A histidine sits just ahead of two glycines at the start of a helix in our target, an acyl-CoA thioesterase from Arcobacteraceae. Nearby runs the edge of a β-sheet. Our minibinder, 69 residues long, lays its first helix across this site and pairs a strand with that edge. Every structure and every change in binding described here is computed, not measured.

Target: MAKEKRDLPTKVKLTMLMTPSMANFSGVNVHGGEILKLLDQVAYACATQYCKTYVVTLSSDLVLFKNPIKVGSLVTFKAKINYTGTTSMEIGIKVISTDVKTKEKIHTNTCYFTMISVDENMKPKPVPKYIPITKKEKQRYKGALKRRKFRENLQNKS

Starting binder: GLRAMRYRLKDRLGSLLDAFRARNAGRPIDASALKVDLSPEALRTPEGFERAVQDFRDQLDAAEREARQ

Computed backbone of the complex, before any changes:
Amino acid sequence: MAKEKRDLPTKVKLTMLMTPSMANFSGVNVHGGEILKLLDQVAYACATQYCKTYVVTLSSDLVLFKNPIKVGSLVTFKAKINYTGTTSMEIGIKVISTDVKTKEKIHTNTCYFTMISVDENMKPKPVPKYIPITKKEKQRYKGALKRRKFRENLQNKS
Amino acid sequence: GLRAMRYRLKDRLGSLLDAFRARNAGRPIDASALKVDLSPEALRTPEGFERAVQDFRDQLDAAEREARQ
């Protein structure tokens, strides 16, 4: 039998210290653009690790949380495969800031990326099917289906 | 090229998000998903780039209106 998708890596974690060079206009908060760029990199890593091909990003959904990320904090990006279509994948990423002094963790962002597997000619290529097992995995899968449908509606005039 | 456009887009959207958070500090904000079209087709031209920025701004404005009701 061909190797099943549950043996494939479905998660990526990246932890980085936020430095002063990453600050926004306030001098004390990390610029949102720095966070969005890191999200893009982690999404790519998670998707390409899973499907073993090059990938192209089609869209992103960013869930707003009110707390900015402070310079000097330790930031962790936790990426997971939520859903696969025939050639597409949804990657969900949580962004958690850790205060190095108190060790307190604050959930600051969630982002969802729609990625397409492609061959060397930029043609869509099938991905291994992701099957959710646990209740939480099934919830994330269902959420991904809703986001996919909503994105399709955004391609139409509102 | 396209990689540069995507990089510039993240900077522009990040700045909008930072400004949004600053002017809504201390206010409960609904955790609404902001939709961003990152396809190569959408970002091929300067017009497509600016449309993506404006769409994001419009979504932030809508989220702000919802939070203030």

Each round alters the template, the best binder so far, and is compared with it.

## Round 1: the strand and a loop

If p.Asp30Glu/p.Lys35His/p.Val36Met were made, would predicted binding suffer? The binder's Asp30 has no steady contact, Lys35 forms a salt bridge with target Asp61 and rests on Phe150, and Val36 pairs backbones with target Ser60.

No, it improves greatly, and this becomes the template. His35 hydrogen-bonds to Asp61, Met36 adds packing on Ser60, and Glu30 stays free. The binder's Arg21 also gains contacts along target Lys66 to Pro68. Closer packing may help, but no single change can take the credit.

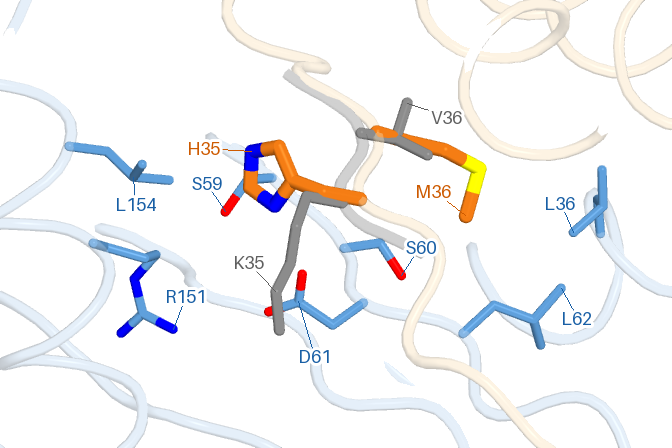
Binder changes p.Lys35His/p.Val36Met beside target Ser60 and Asp61, with old side chains gray, new ones orange and target residues blue. The close-ups each come from a single predicted structure, whose polar contacts are dashed; the description keeps to bonds found in a majority of the models.

## Round 2: a ring at 18

Is predicted binding lower or higher after p.Asp18Phe? The binder's Asp18 hydrogen-bonds to target Asn24 and the Gly32 backbone, and lies against Phe25 and His31.

Much lower. No reliable pose emerges, so new contacts cannot be read. A bulky ring presumably cannot replace a small hydrogen-bond acceptor here.

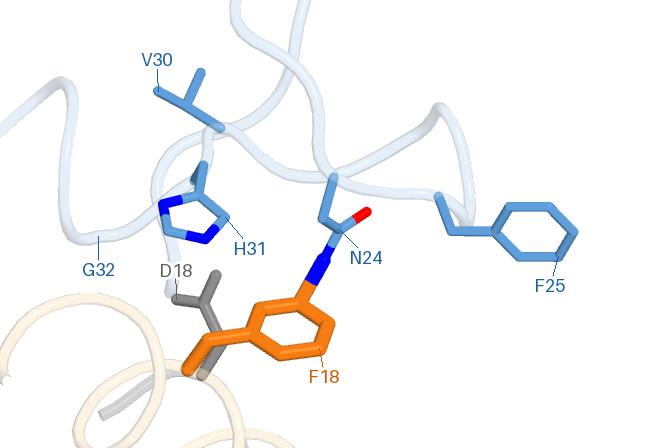
Binder change p.Asp18Phe with target Asn24, Phe25, His31 and Gly32.

## Round 3: helix and loop

What does p.Leu17Phe/p.Arg21Ala/p.Leu38Met do to predicted affinity? Leu17 touches target Leu62 and Leu64. Arg21 lies on target Leu64 and Pro68 and bonds to the backbone from Phe65 to Asn67. Leu38 rests on target Thr57 and Ser59 and pairs backbones with Leu58.

Affinity falls sharply. Phe17 keeps only Leu64, Ala21 loses its hold, and Met38 trades Ser59 for Ser60. Truncating the arginine is a plausible cause, though it is not isolated.

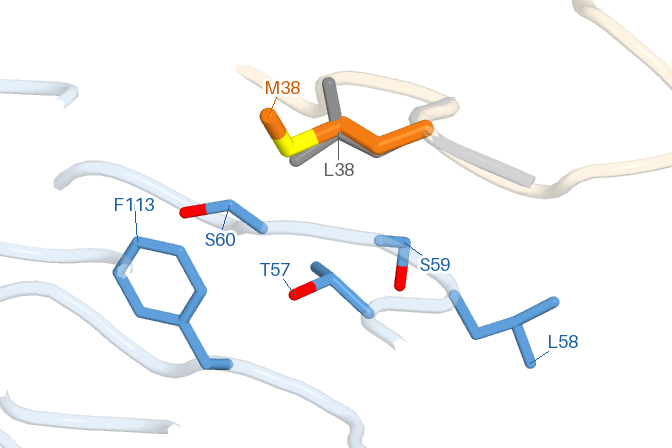
Binder change p.Leu38Met with target Thr57, Ser59 and Ser60.

## Round 4: asparagine at 35

The binder's His35 hydrogen-bonds to target Asp61. Would p.His35Asn hurt predicted binding?

Yes, badly. Asn35 still makes that bond, while binder Arg21 and Ala22 lose their packing on target Pro68 and Phe25. Apparently a hydrogen bond to Asp61 is not enough.

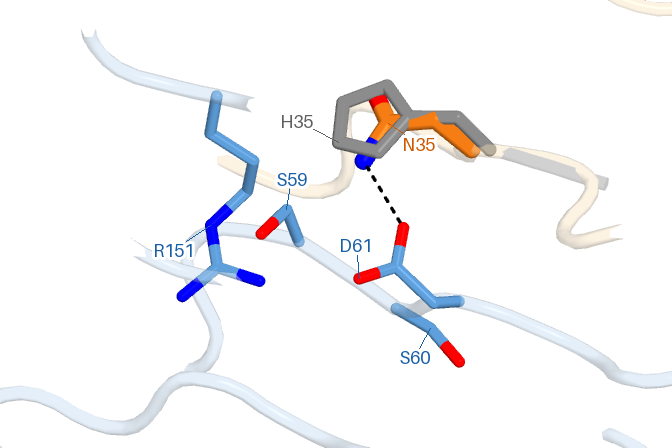
Binder change p.His35Asn with target Asp61 and Arg151.

## Round 5: proline at 38

Leu38 lies on target Thr57 and Ser59, its backbone bonded to Leu58. Does p.Leu38Pro lower or raise predicted binding?

Neither; it is essentially the same, and the template stays. Proline, which lacks a backbone NH, makes no lasting contact. The binder's Met36 gains packing on target Leu36 and Leu62, which may compensate.

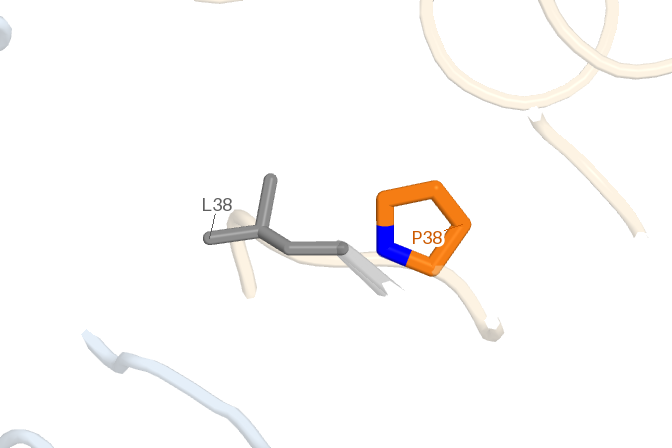
Binder change p.Leu38Pro, with the old binder laid onto the new pose and no target residue near enough to draw.

## Round 6: along the strand

How does p.Ala31Gly/p.Leu34Tyr/p.Met36Tyr affect predicted affinity? The binder's Ala31 grazes target Val63 and Leu64, while Leu34 and Met36 meet target Leu62 and Ser60, respectively, through both backbone and side chain.

Affinity drops steeply. The strand still pairs, Gly31 now bonds to Leu64, and Tyr34 shifts its packing there, but binder Arg21 loses two backbone partners. The rings may crowd the interface, or glycine may loosen the strand.

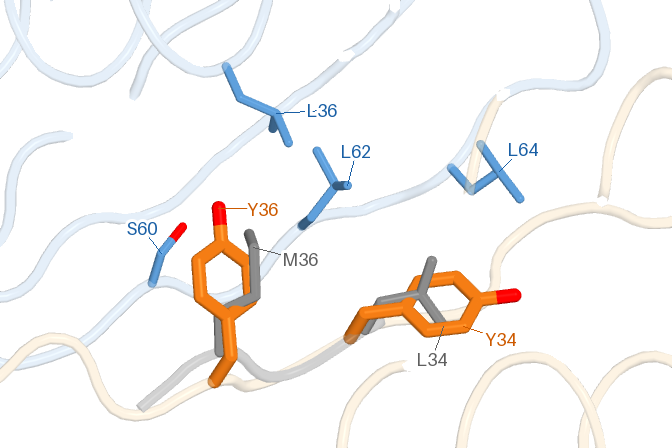
Binder changes p.Leu34Tyr/p.Met36Tyr with target Leu36, Ser60, Leu62 and Leu64.

## Round 7: glutamate at 18

Asp18 nestles among target Asn24, Phe25, His31 and Gly32. If p.Asp18Glu were made, would predicted binding suffer?

Yes, severely. Glu18 keeps both hydrogen bonds but leaves Phe25, and binder Arg21 and Ala22 lose contacts too. One extra methylene probably displaces the helix, suggesting that size matters even when charge is preserved.

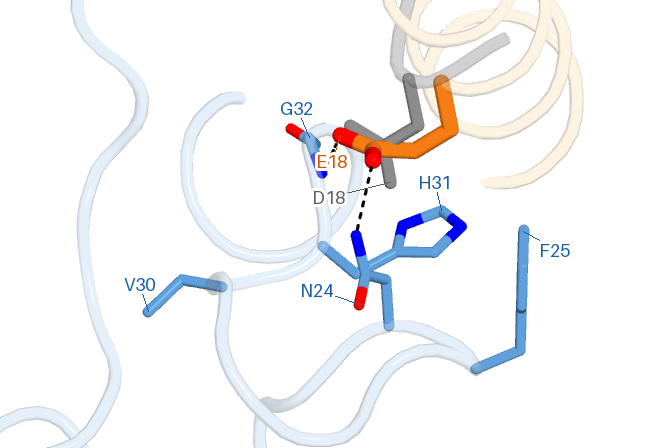
Binder change p.Asp18Glu with target Asn24, Phe25, His31 and Gly32.

## Round 8: glutamine at 35

Is predicted binding lower or higher after p.His35Gln, which replaces the histidine bonded to target Asp61?

Lower. Gln35 gives up that bond and leans on target Phe150. Both neutral amides have now fallen short, perhaps because neither can carry positive charge near the aspartate, as histidine sometimes can.

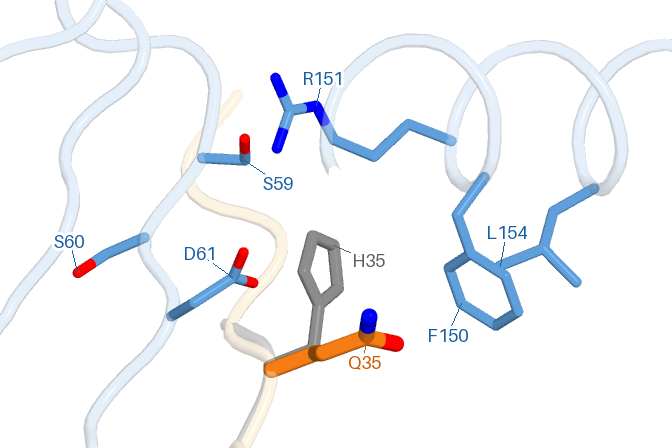
Binder change p.His35Gln with target Asp61 and Phe150.

## Round 9: valine at 32

In the template, Ser32 only brushes target Leu62, Val63 and Leu64. What does p.Ser32Val do to predicted affinity?

Affinity increases, and we have a new template. Val32 pairs backbones with target Leu64, and binder Glu30 does so with target Lys66. Branched at its β-carbon, valine favors strands and probably steadies this one.

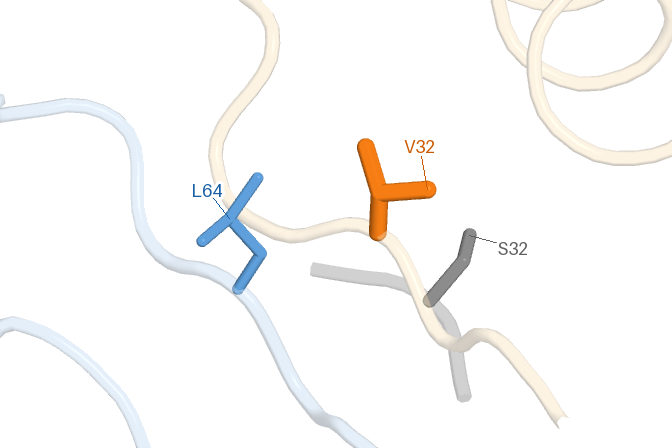
Binder change p.Ser32Val beside target Leu64.

## Round 10: three scattered positions

Would p.Asp18Asn/p.Pro28Lys/p.Ser39Arg cost any predicted binding? Asp18 bonds to target Asn24 and Gly32, Pro28 has no regular partner, and Ser39 pairs with and touches target Leu58.

Yes, binding suffers. Asn18 swaps the Asn24 bond for one to target His31, Lys28 stays free, and Arg39 keeps the serine's contacts. Losing the carboxylate may matter, but the other changes could contribute.

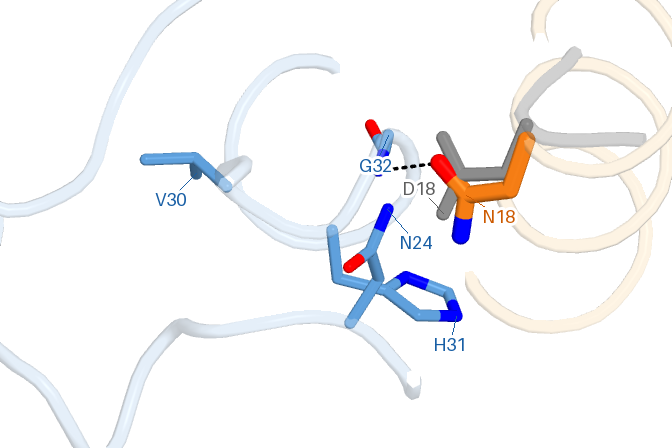
Binder change p.Asp18Asn with target Asn24, His31 and Gly32.

## Round 11: tyrosine at 10

The binder's Lys10 lies across target Leu36, Lys37 and Asp40, forming a salt bridge with the last. Is predicted binding lower or higher after p.Lys10Tyr?

Higher, and the change joins the template. Tyr10 covers the same residues and hydrogen-bonds to Asp40, while binder Arg6 takes up the salt bridge. A broad ring probably suits this helix face better than a flexible chain.

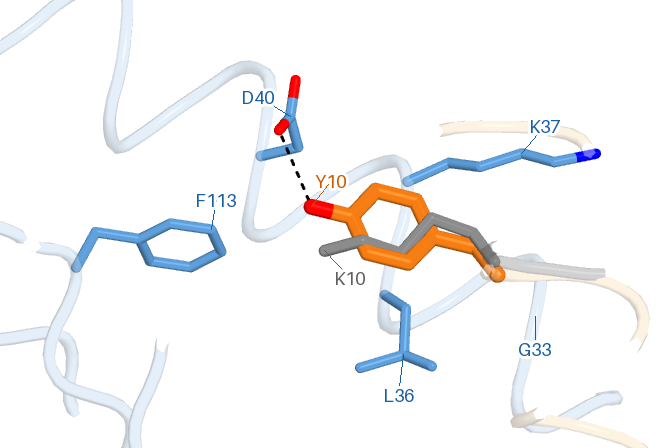
Binder change p.Lys10Tyr with target Leu36, Lys37 and Asp40.

## Round 12: the first helix

How does predicted affinity respond to p.Tyr10Ile/p.Gly14Tyr/p.Ser15His? Tyr10 covers target Leu36, Lys37 and Asp40, Gly14 skims the stretch from target His31 to Leu36, and Ser15 hydrogen-bonds to target His31.

It decreases greatly. Ile10 touches only Leu36, Tyr14 presses on target Gly32 and Gly33, and His15 loses the hydrogen bond. Bulk where the helices approach closely is one possible cause among several.

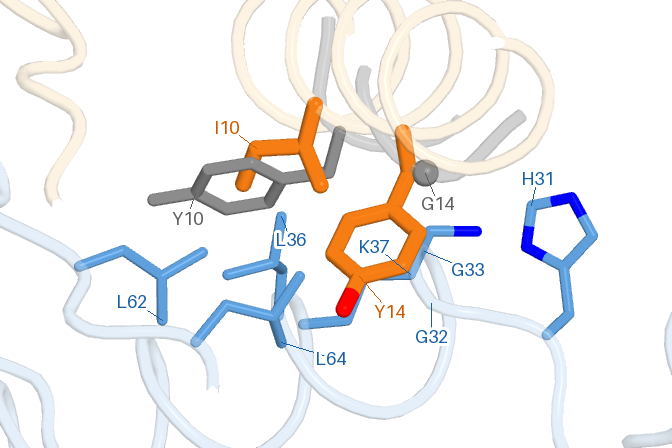
Binder changes p.Tyr10Ile/p.Gly14Tyr with target Gly32, Gly33, Leu36 and Lys37.

## Round 13: lysine at 38

Leu38 now rests on target Thr57, Ser59, Ser60 and Phe113. Would predicted binding suffer with p.Leu38Lys?

Yes. Lys38 keeps the backbone bond to target Leu58 and adds a hydrogen bond to Ser60, but leaves Phe113. Since proline shed contacts without penalty, the likelier cost is placing a charge on this uncharged patch.

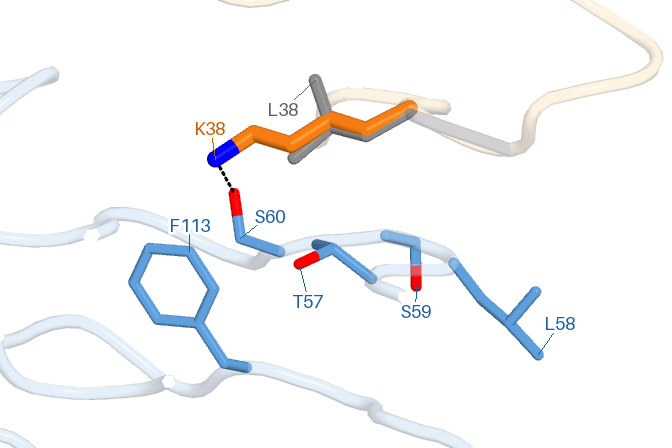
Binder change p.Leu38Lys with target Thr57, Ser60 and Phe113.

## Round 14: positions 7, 21 and 30

Does p.Tyr7Arg/p.Arg21Met/p.Glu30Asp lower or raise predicted binding? Tyr7 lies on target Lys37 and Asp40 and bonds to Gln41, Arg21 grips the target from Leu64 to Pro68, and Glu30 pairs with target Lys66.

Neither, and the template stands. Arg7 sits near the like charge of Lys37, Asp30 loses its pairing, and Met21 touches Leu64, Lys66 and Pro68 without hydrogen bonds. Perhaps packing by a long side chain is enough at 21, which alanine could not offer.

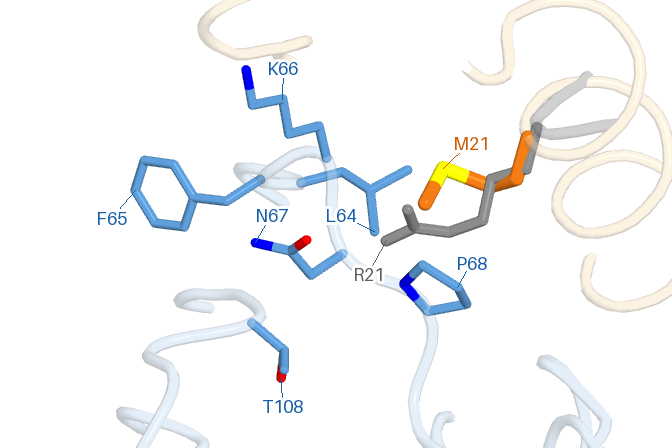
Binder change p.Arg21Met with target Leu64, Lys66 and Pro68.

## Round 15: lysine at 35

His35 now bonds to target Asp61 and leans on Arg151. What does p.His35Lys do to predicted affinity?

Nothing discernible, so histidine stays. Lys35 restores the original salt bridge and the contact with target Phe150. This hints that the first round's gain owed more to its other changes.

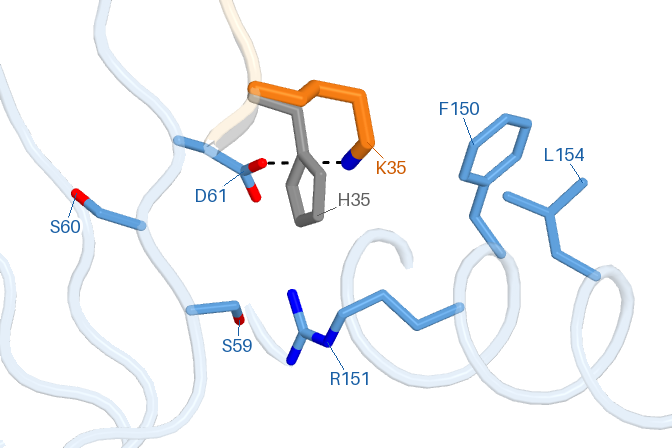
Binder change p.His35Lys with target Asp61, Phe150 and Arg151.

## Round 16: arginine at 35

If p.His35Arg replaced that same partner of target Asp61 and Arg151, would predicted binding suffer?

No, it holds steady, and the template is unchanged. Arg35 lies on target Phe150 and Leu154 with no bond to Asp61. A fairly large, basic side chain seems to count for more than any particular bond.

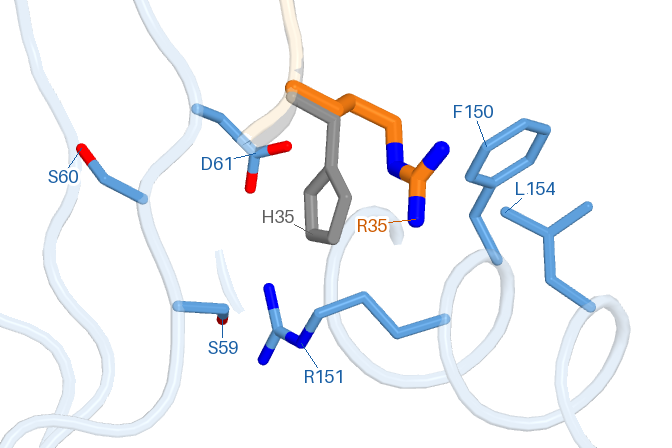
Binder change p.His35Arg with target Asp61, Phe150 and Leu154.

## Round 17: phenylalanine at 10

Tyr10 covers target Leu36, Lys37 and Asp40 and hydrogen-bonds to the aspartate. Is predicted binding lower or higher after p.Tyr10Phe?

It is essentially the same, and we keep tyrosine. Phe10 retains the packing without the hydrogen bond, so the ring appears to do the work.

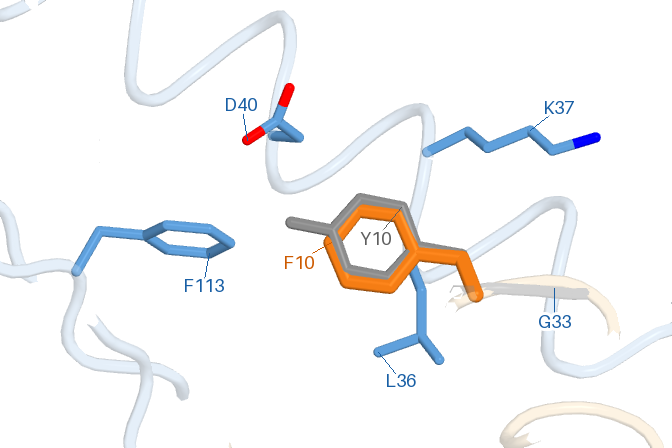
Binder change p.Tyr10Phe with target Leu36, Lys37 and Asp40.

## Round 18: positions 7, 18 and 22

How does p.Tyr7Leu/p.Asp18Arg/p.Ala22Leu affect predicted affinity? Tyr7 meets target Lys37, Asp40 and Gln41, Asp18 meets target Asn24, His31 and Gly32, and Ala22 grazes target Phe25.

Affinity plunges, and the binder cannot be placed with confidence. A long cation at 18 is the natural suspect, given the earlier rounds, though it is not tested alone.

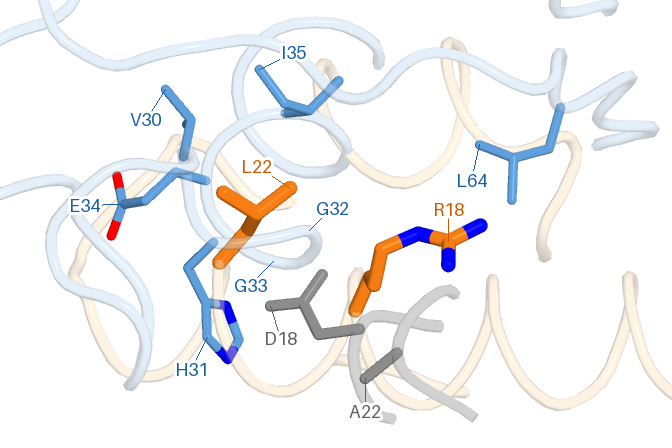
Binder changes p.Asp18Arg/p.Ala22Leu, laid onto the earlier design's pose, near target His31, Gly32 and Leu64.

## Round 19: isoleucine at 10

Would predicted binding suffer if p.Tyr10Ile alone replaced the ring lying on target Leu36, Lys37 and Asp40?

Yes. Ile10 touches all three and target Gly33 as well, but binder Asp11 loses its salt bridge to Lys37. A branched side chain probably fits here less well than either flat ring.

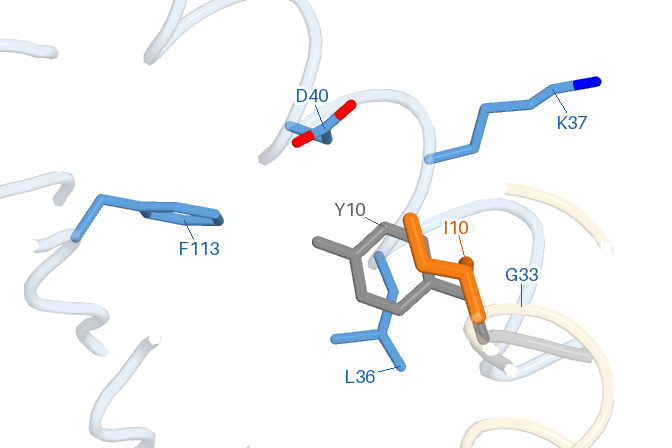
Binder change p.Tyr10Ile with target Gly33, Leu36, Lys37 and Asp40.

## What does this target want?

The best design is the template from round 11, carrying p.Lys10Tyr/p.Asp30Glu/p.Ser32Val/p.Lys35His/p.Val36Met. It is predicted to bind far better than the start, in a confidently modelled pose.

Final binder: GLRAMRYRLYDRLGSLLDAFRARNAGRPIEAVALHMDLSPEALRTPEGFERAVQDFRDQLDAAEREARQ

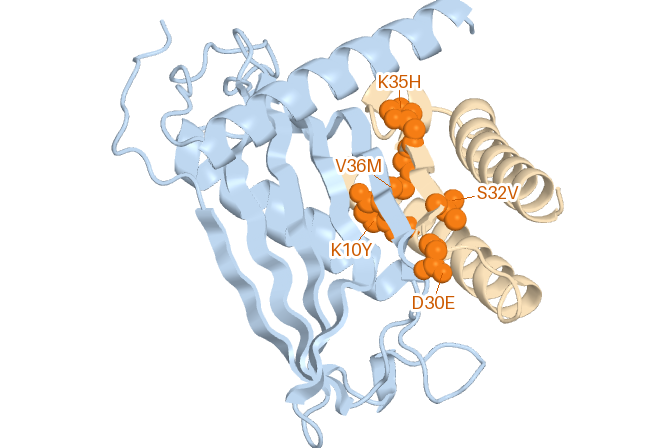
The final complex, with the target pale blue, the binder pale orange and side chains that differ from the start as orange spheres.

On the binder's helix, the predictions favor an aromatic ring at 10, over target Leu36, Lys37 and Asp40, and aspartate at 18, facing target Asn24 and Gly32. Binder Arg6 and Asp11 add salt bridges, and a long side chain at 21 seems useful against target Leu64 and Pro68.

Along the sheet edge, they favor backbone pairing from target Leu58 to Lys66, with binder valine at 32 and histidine, lysine or arginine at 35. Leu34, Met36 and Leu38 supply packing, though proline is tolerated at 38.

They disfavor enlarging Asp18, even to glutamate, along with isoleucine at 10, neutral amides at 35 and lysine at 38. Tyrosine at 14, 34 or 36 also calls for caution, though it fared poorly only alongside other changes.